The target was a HigA family addiction module antitoxin from Hyphomicrobiales, or possibly one domain of it. The site was a mostly helical surface, with a few loop residues, where aromatic and aliphatic side chains lay beside glutamates.

Target sequence: MALMISPPLHPGEYLREELLVPLDLPPERLAEALHVPAAAVHRLLDEESVVTAELALRLSAFFGTSAEFWLNLQQAFDLAVAAERLSSDLATIERFARA

The starting binder was a nanobody: QVQLVEYGGGSVQAGGYLRLSCVASGSTSRIYEMGWYRQAPGKERELVASIFPRDLTDYADSVKGRFTISRDNAKNTVYLQMNSLKPEDTAVYYCAARDLAGLGGLYWGQGTQVTVSS

Co-folded model of the target and the binder:
């Protein structure tokens, strides 16, 4: 059986493609609005950094989401990447059981 | 320039369910977010659920696991399935939308009453 799965969605991809591009919002303007260095925004948009709790709060204040919205995106991405990398090792972990 | 009309409110016993719908009309091509807010007597209007591009959703903690937001983009309609209703869910429920064009805040419907009796 073949399972067709989309690549996991990085929060930076979502921010870039579903918010900044449609809004025509330059990354530098976002950095100003979030009160963070432009480099921090660029790293996230390049998918080279994670959404921290601090950044999630800043993004939520600006875009009107909850902070959890951004953290859940990050968590889902991290779990998807790690699950693929670790799948064979995880298969060898025995479920806890008390005799 | 966006009009929102809510449907589906009413009275129900605790433990019951309701499904709300909200139809958007007018200049809807730039709507980016739709959602539901509610306001109980004497309280501030609060977010219940929102839906964003790629069907990403956001829920208030008080409704997680009980309410589900969904949408039909072809009909510019958003739905709220409300299960396991409690008396504290009693409120006027408002549909809301945000567009990209002006960053002009939320458009609001007139609201629909939901009453959950014990």
């Amino acid at each position: 059986m073949a399972l067709m799965i989309s690549p996991p969605l990085h929060p930076g991809e979502y921010l870039r493609e579903e918010l900044l591009v449609p809004l025509d919002l330059p990354p530098e303007r976002l950095a100003e609005a979030l009160h963070v260095p432009a480099a921090a925004v660029h790293r996230l948009l390049d998918e080279e950094s994670v959404v921290t709790a601090e950044l999630a709060l800043r993004l939520s204040a600006f875009f009107g989401t909850s902070a959890e919205f951004w953290l859940n995106l990050q968590q889902a991405f991290d779990l998807a990447v790690a699950a693929e990398r670790l799948s064979s090792d995880l298969a060898t972990i025995e479920r806890f059981a008390r005799a | 320039q966006v009009q929102l009309v809510e449907y589906g409110g009413g009275s129900v016993q605790a433990g019951g369910y309701l499904r709300l719908s909200c139809v958007a009309s007018g200049s809807t091509s730039r709507i980016y977010e739709m959602g539901w807010y509610r306001q109980a007597p004497g309280k501030e209007r609060e977010l219940v659920a929102s839906i964003f591009p790629r069907d990403l959703t956001d829920y208030a903690d008080s409704v997680k696991g009980r309410f589900t937001i969904s949408r039909d983009n072809a009909k510019n309609t958003v739905y709220l399935q409300m299960n396991s209703l409690k008396p504290e869910d009693t409120a006027v429920y408002y549909c809301a939308a945000r567009d990209l064009a002006g960053l002009g805040g939320l458009y609001w419907g007139q609201g629909t009453q939901v009453t959950v009796s014990s």

Residues are numbered sequentially along each chain, not by an antibody scheme. The target's helices contributed E13, Y14, E18, L19, P22, L23, F63, E68, F69 and L73 to the site, and its loops added L9, G64, T65 and S66. Nothing was measured: every structure and binding outcome was computed. Each trial mutated the incumbent, the best design up to that point, and was judged against it.

Trial 1, D58Y in CDR2, was predicted to diminish binding sharply. The binder's aspartate had hydrogen-bonded to both the side chain and the backbone of target S66, and the variant could not be placed reliably. A bulky ring probably could not reproduce the fit of a compact carboxylate against that loop.

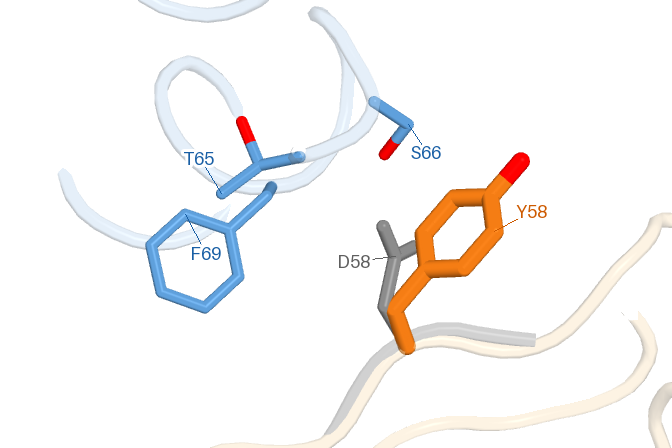
D58Y is laid onto the earlier pose, with the old side chain gray, the new one orange, and target T65, S66 and F69 blue. In every panel, a dashed line is a polar contact in that particular model; the text follows the consensus of the predictions, so the two can differ.

In trial 2, L100V in CDR3 left predicted binding essentially unchanged. Valine rested against target L23 just as leucine had, suggesting that this hydrophobic contact tolerated a shorter side chain. The starting design remained the incumbent.

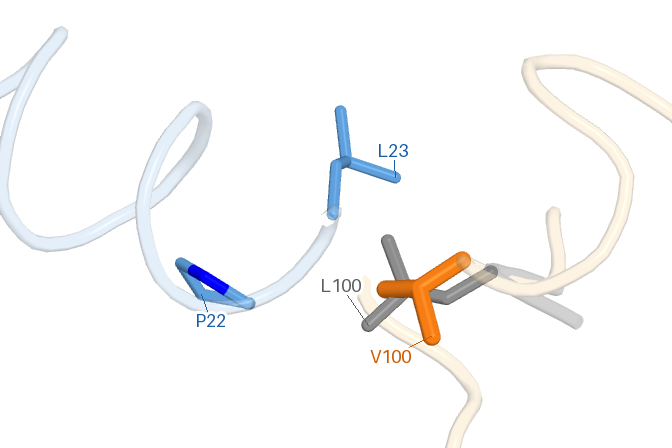
L100V is shown beside target P22 and L23.

Trial 3 combined F52A and D58W in CDR2, and predicted binding diminished steeply. The binder's F52 had lain against target T65 and F69, while D58 held target S66. No dependable pose emerged. Both the missing ring and the missing carboxylate were plausible causes, and this trial could not separate them.

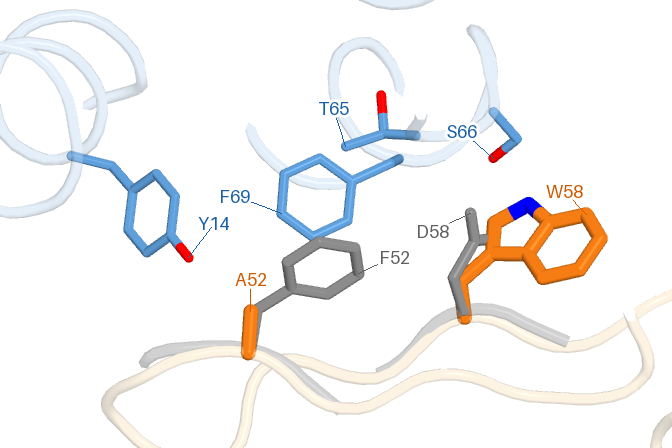
F52A and D58W are overlaid on the earlier pose near target Y14, T65, S66 and F69.

L56F, the CDR2 mutation of trial 4, was predicted to diminish binding. Leucine had nestled among target Y14, F69 and L73, whereas the variant's placement was uncertain. Phenylalanine is also hydrophobic, so the likelier difficulty was the size and shape of its rigid ring.

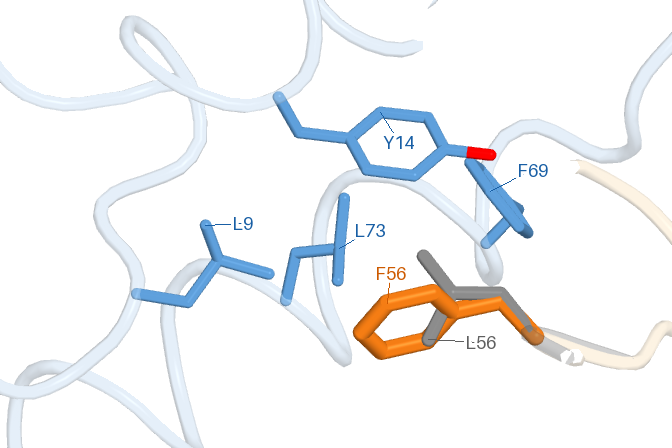
L56F appears among target L9, Y14, F69 and L73.

Trial 5 paired P53G with D58N and was predicted to diminish binding greatly. In CDR2, P53 had touched target E18 and made a backbone hydrogen bond to target Y14. The variant found no convincing position. Glycine may have loosened the loop, and neutral asparagine may have held target S66 less well, but neither was tested alone.

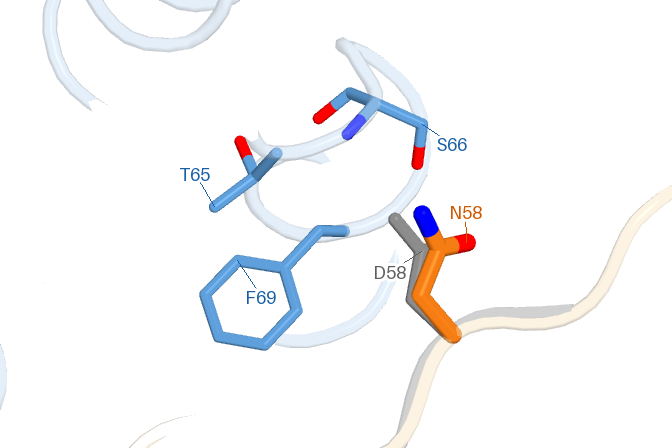
D58N is laid onto the earlier pose beside target T65, S66 and F69.

With R54L in trial 6, modelled binding diminished severely. This CDR2 arginine had formed salt bridges with target E13 and E18 while leaning on L9 and E18. The leucine variant gave no trustworthy pose, probably because a nonpolar side chain offered those glutamates neither charge nor hydrogen bonds.

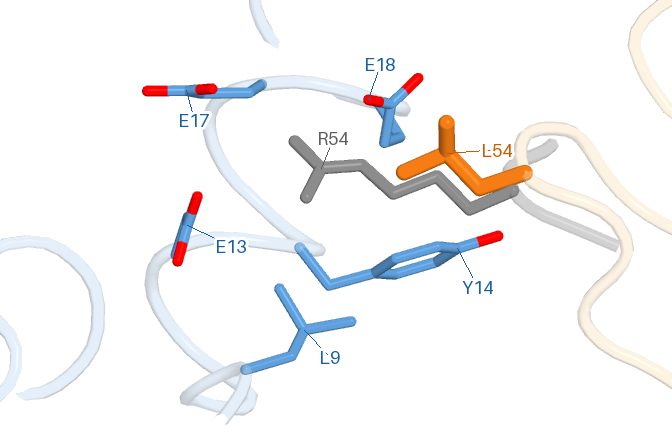
R54L is superimposed on the earlier pose near target L9, E13, Y14, E17 and E18.

Trial 7, D58G, was predicted to diminish binding heavily. Glycine removed the side chain that had bonded to target S66, and the binding mode became uncertain. Since it added no bulk, crowding alone seemed unlikely to explain the losses at this position; the carboxylate itself appeared to matter.

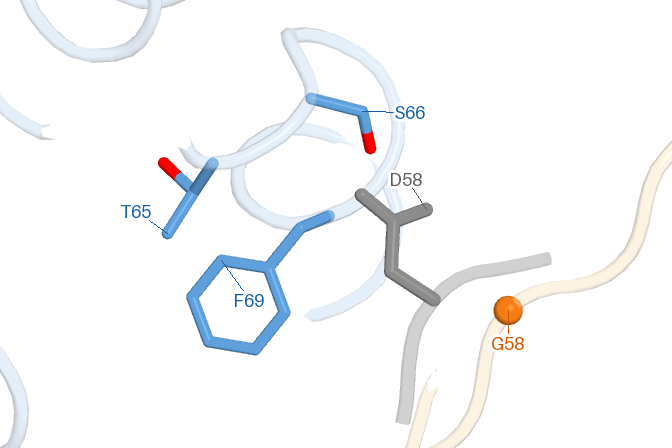
D58G is shown with target T65, S66 and F69.

In trial 8, F52T greatly diminished predicted binding. No reliable complex was obtained, but a short, polar threonine would be expected to cover much less of target T65 and F69 than the phenyl ring had.

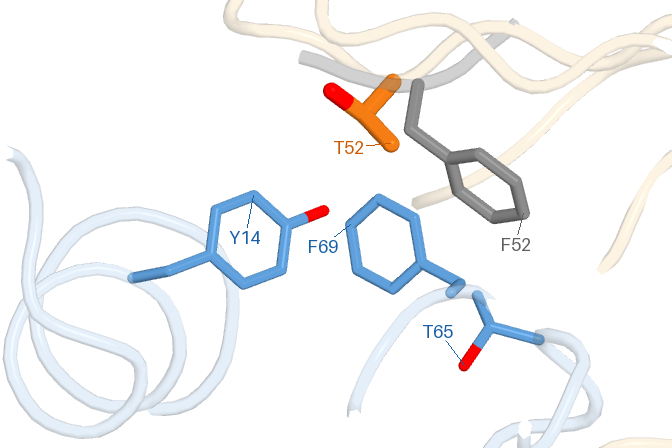
F52T appears beside target Y14, T65 and F69.

Trial 9 made Y32E in CDR1 and R98G in CDR3, which together were predicted to diminish binding. Y32 had rested on target L19, while R98 only grazed target F63 and G64. The variant's pose was unresolved. A negative charge near target L19 and E18 may have been unwelcome, though glycine could also have unsettled CDR3.

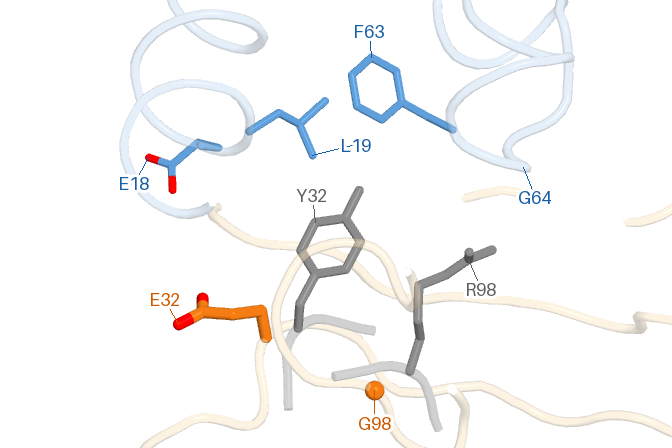
Y32E and R98G are shown with target E18, L19, F63 and G64.

Trial 10, Y32F, was predicted to boost binding. The ring kept its contact with target L19 and now also met E18, although the binder's D58 lost its hydrogen bond to the backbone of target S66. Removing the hydroxyl may have let the ring settle more easily against this surface. This design became the incumbent.

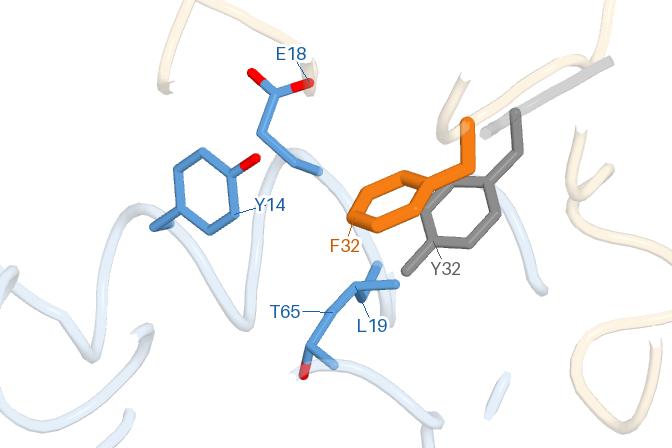
Y32F is drawn near target Y14, E18, L19 and T65.

F32M followed in trial 11 and was predicted to diminish binding sharply. Phenylalanine had lain against target E18 and L19, but the methionine variant could not be positioned with confidence. Hydrophobicity alone was apparently not enough, and a flat, rigid ring seemed to suit the spot better than a flexible chain.

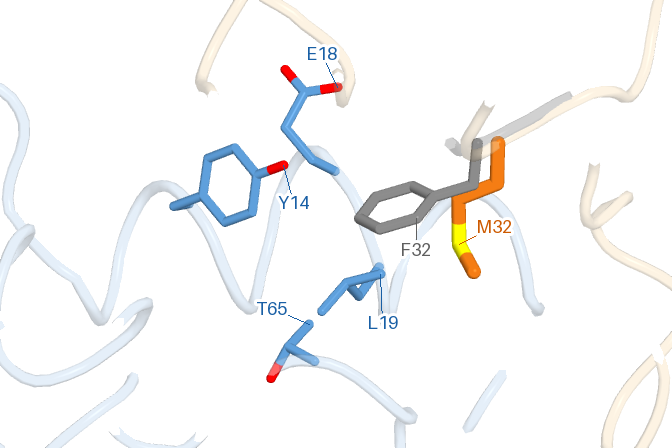
F32M is shown near target Y14, E18, L19 and T65.

Trial 12 joined R30L in CDR1 to F52L, and computed binding diminished by a wide margin. R30 had only brushed target P22, and L30 made no lasting contact. L52 still reached target F69 but no longer T65, while the binder's F32 lost target E18. The contacts pointed toward position 52, without this pair alone settling the matter.

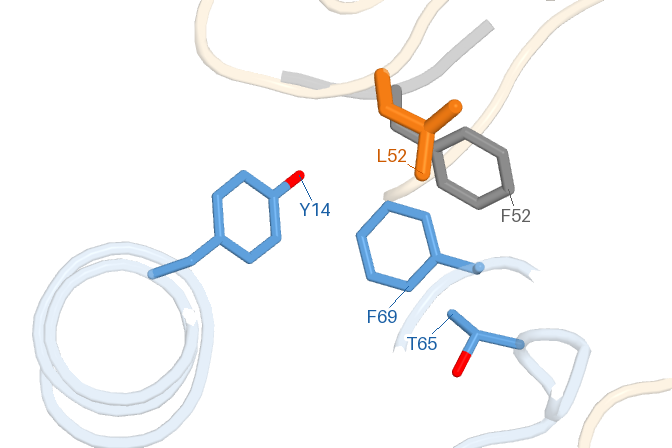
F52L appears with target Y14, T65 and F69.

In trial 13, R54H was predicted to diminish binding. Histidine preserved the packing against target L9, Y14 and E18 and hydrogen-bonded to E18, and the binder's P53 gained packing against Y14. The salt bridges to target E13 and E18 were gone, however. A mostly neutral ring apparently replaced only part of what arginine supplied.

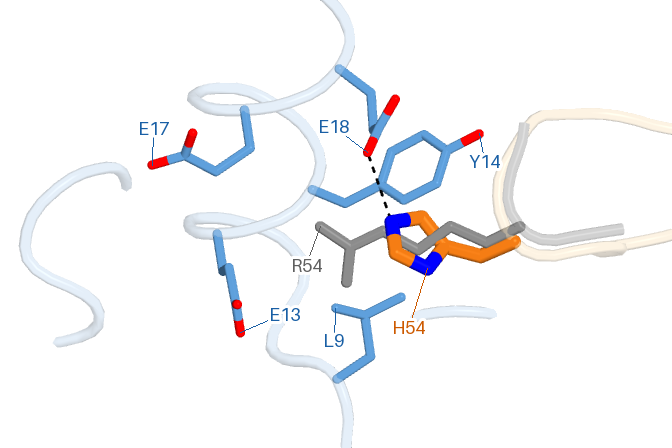
R54H is drawn among target L9, E13, Y14, E17 and E18.

Trial 14 made F52L alone, which strongly diminished predicted binding. Again leucine kept target F69 and gave up T65, and again the binder's F32 lost target E18. The mutation was therefore sufficient for a large loss without R30L, probably because leucine could not span the surface that an aromatic ring covered.

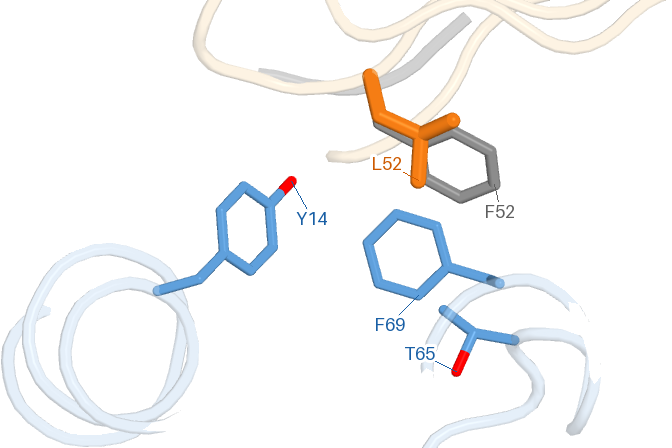
F52L is shown beside target Y14, T65 and F69.

D58E, in trial 15, was predicted to boost binding. Glutamate kept the hydrogen bond to target S66, added one to the backbone of target F69 and packed against that residue, although the binder's F32 lost target E18. Unlike the earlier replacements, it preserved the carboxylate, and its extra methylene plausibly supplied useful reach. The incumbent now carried Y32F and D58E.

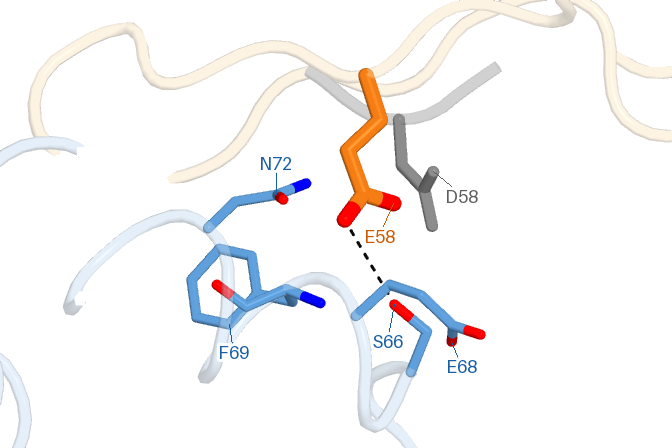
D58E appears with target S66, E68, F69 and N72.

Trial 16 combined F52W with E58D and was predicted to boost binding. In the incumbent, F52 had touched only target F69; tryptophan spread across L19, T65 and F69, and the pose shifted. The restored aspartate gave up the bond to the target F69 backbone, but hydrogen-bonded to the side chain and backbone of S66 and packed against S66 and F69. The binder's F32 gained target L23, while L100 moved from target L23 to P22. Both mutations were kept. Because the result differed from the trial 10 design only by F52W, the advance over that design could be assigned to tryptophan, presumably through its broader ring. Glutamate was never tried alongside it.

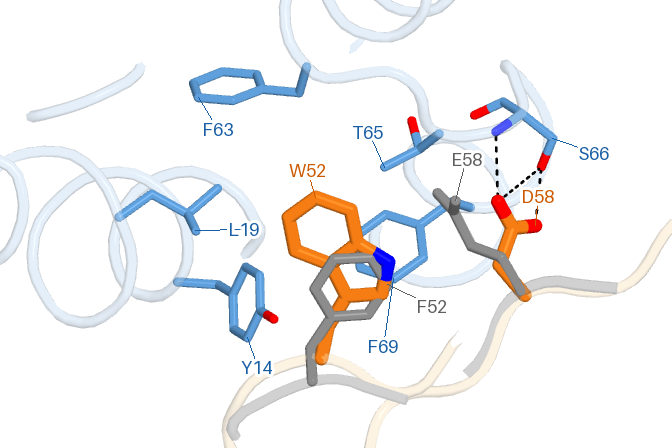
F52W and E58D are shown with the old binder laid onto the new pose, near target Y14, L19, F63, T65, S66 and F69.

The trial 16 design was the best overall. It differed from the start by Y32F and F52W, which together were predicted to boost binding greatly.

Final sequence: QVQLVEYGGGSVQAGGYLRLSCVASGSTSRIFEMGWYRQAPGKERELVASIWPRDLTDYADSVKGRFTISRDNAKNTVYLQMNSLKPEDTAVYYCAARDLAGLGGLYWGQGTQVTVSS

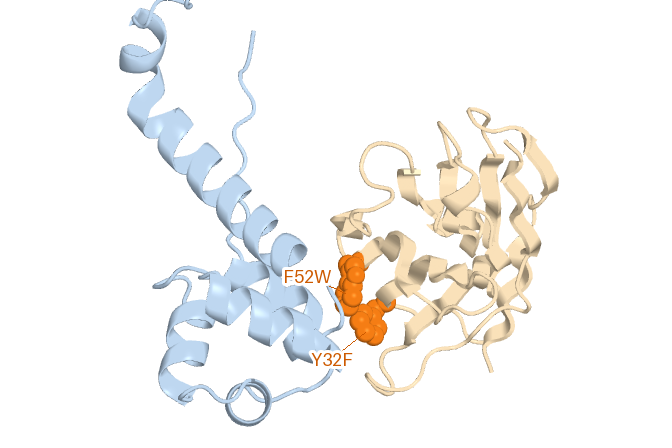
The whole final complex is shown with the target pale blue, the binder pale orange, and the Y32F and F52W side chains as orange spheres.

The predictions favored an interface carried mainly by CDR2. Binder position 52 did best with a large aromatic, tryptophan, covering target L19, T65 and F69. Position 54 favored arginine opposite target E13 and E18, and position 58 a carboxylate at target S66: glutamate was preferred alongside F52, while aspartate served alongside W52. Leucine suited position 56, among target Y14, F69 and L73, and P53 stayed in place, though it was never tested alone. In CDR1, position 32 favored phenylalanine against target L19 and L23, while position 100 in CDR3 accepted leucine or valine in the starting design. The predictions argued against shrinking 52, removing the charge at 54 or 58, enlarging 56 to phenylalanine, or giving up the ring at 32.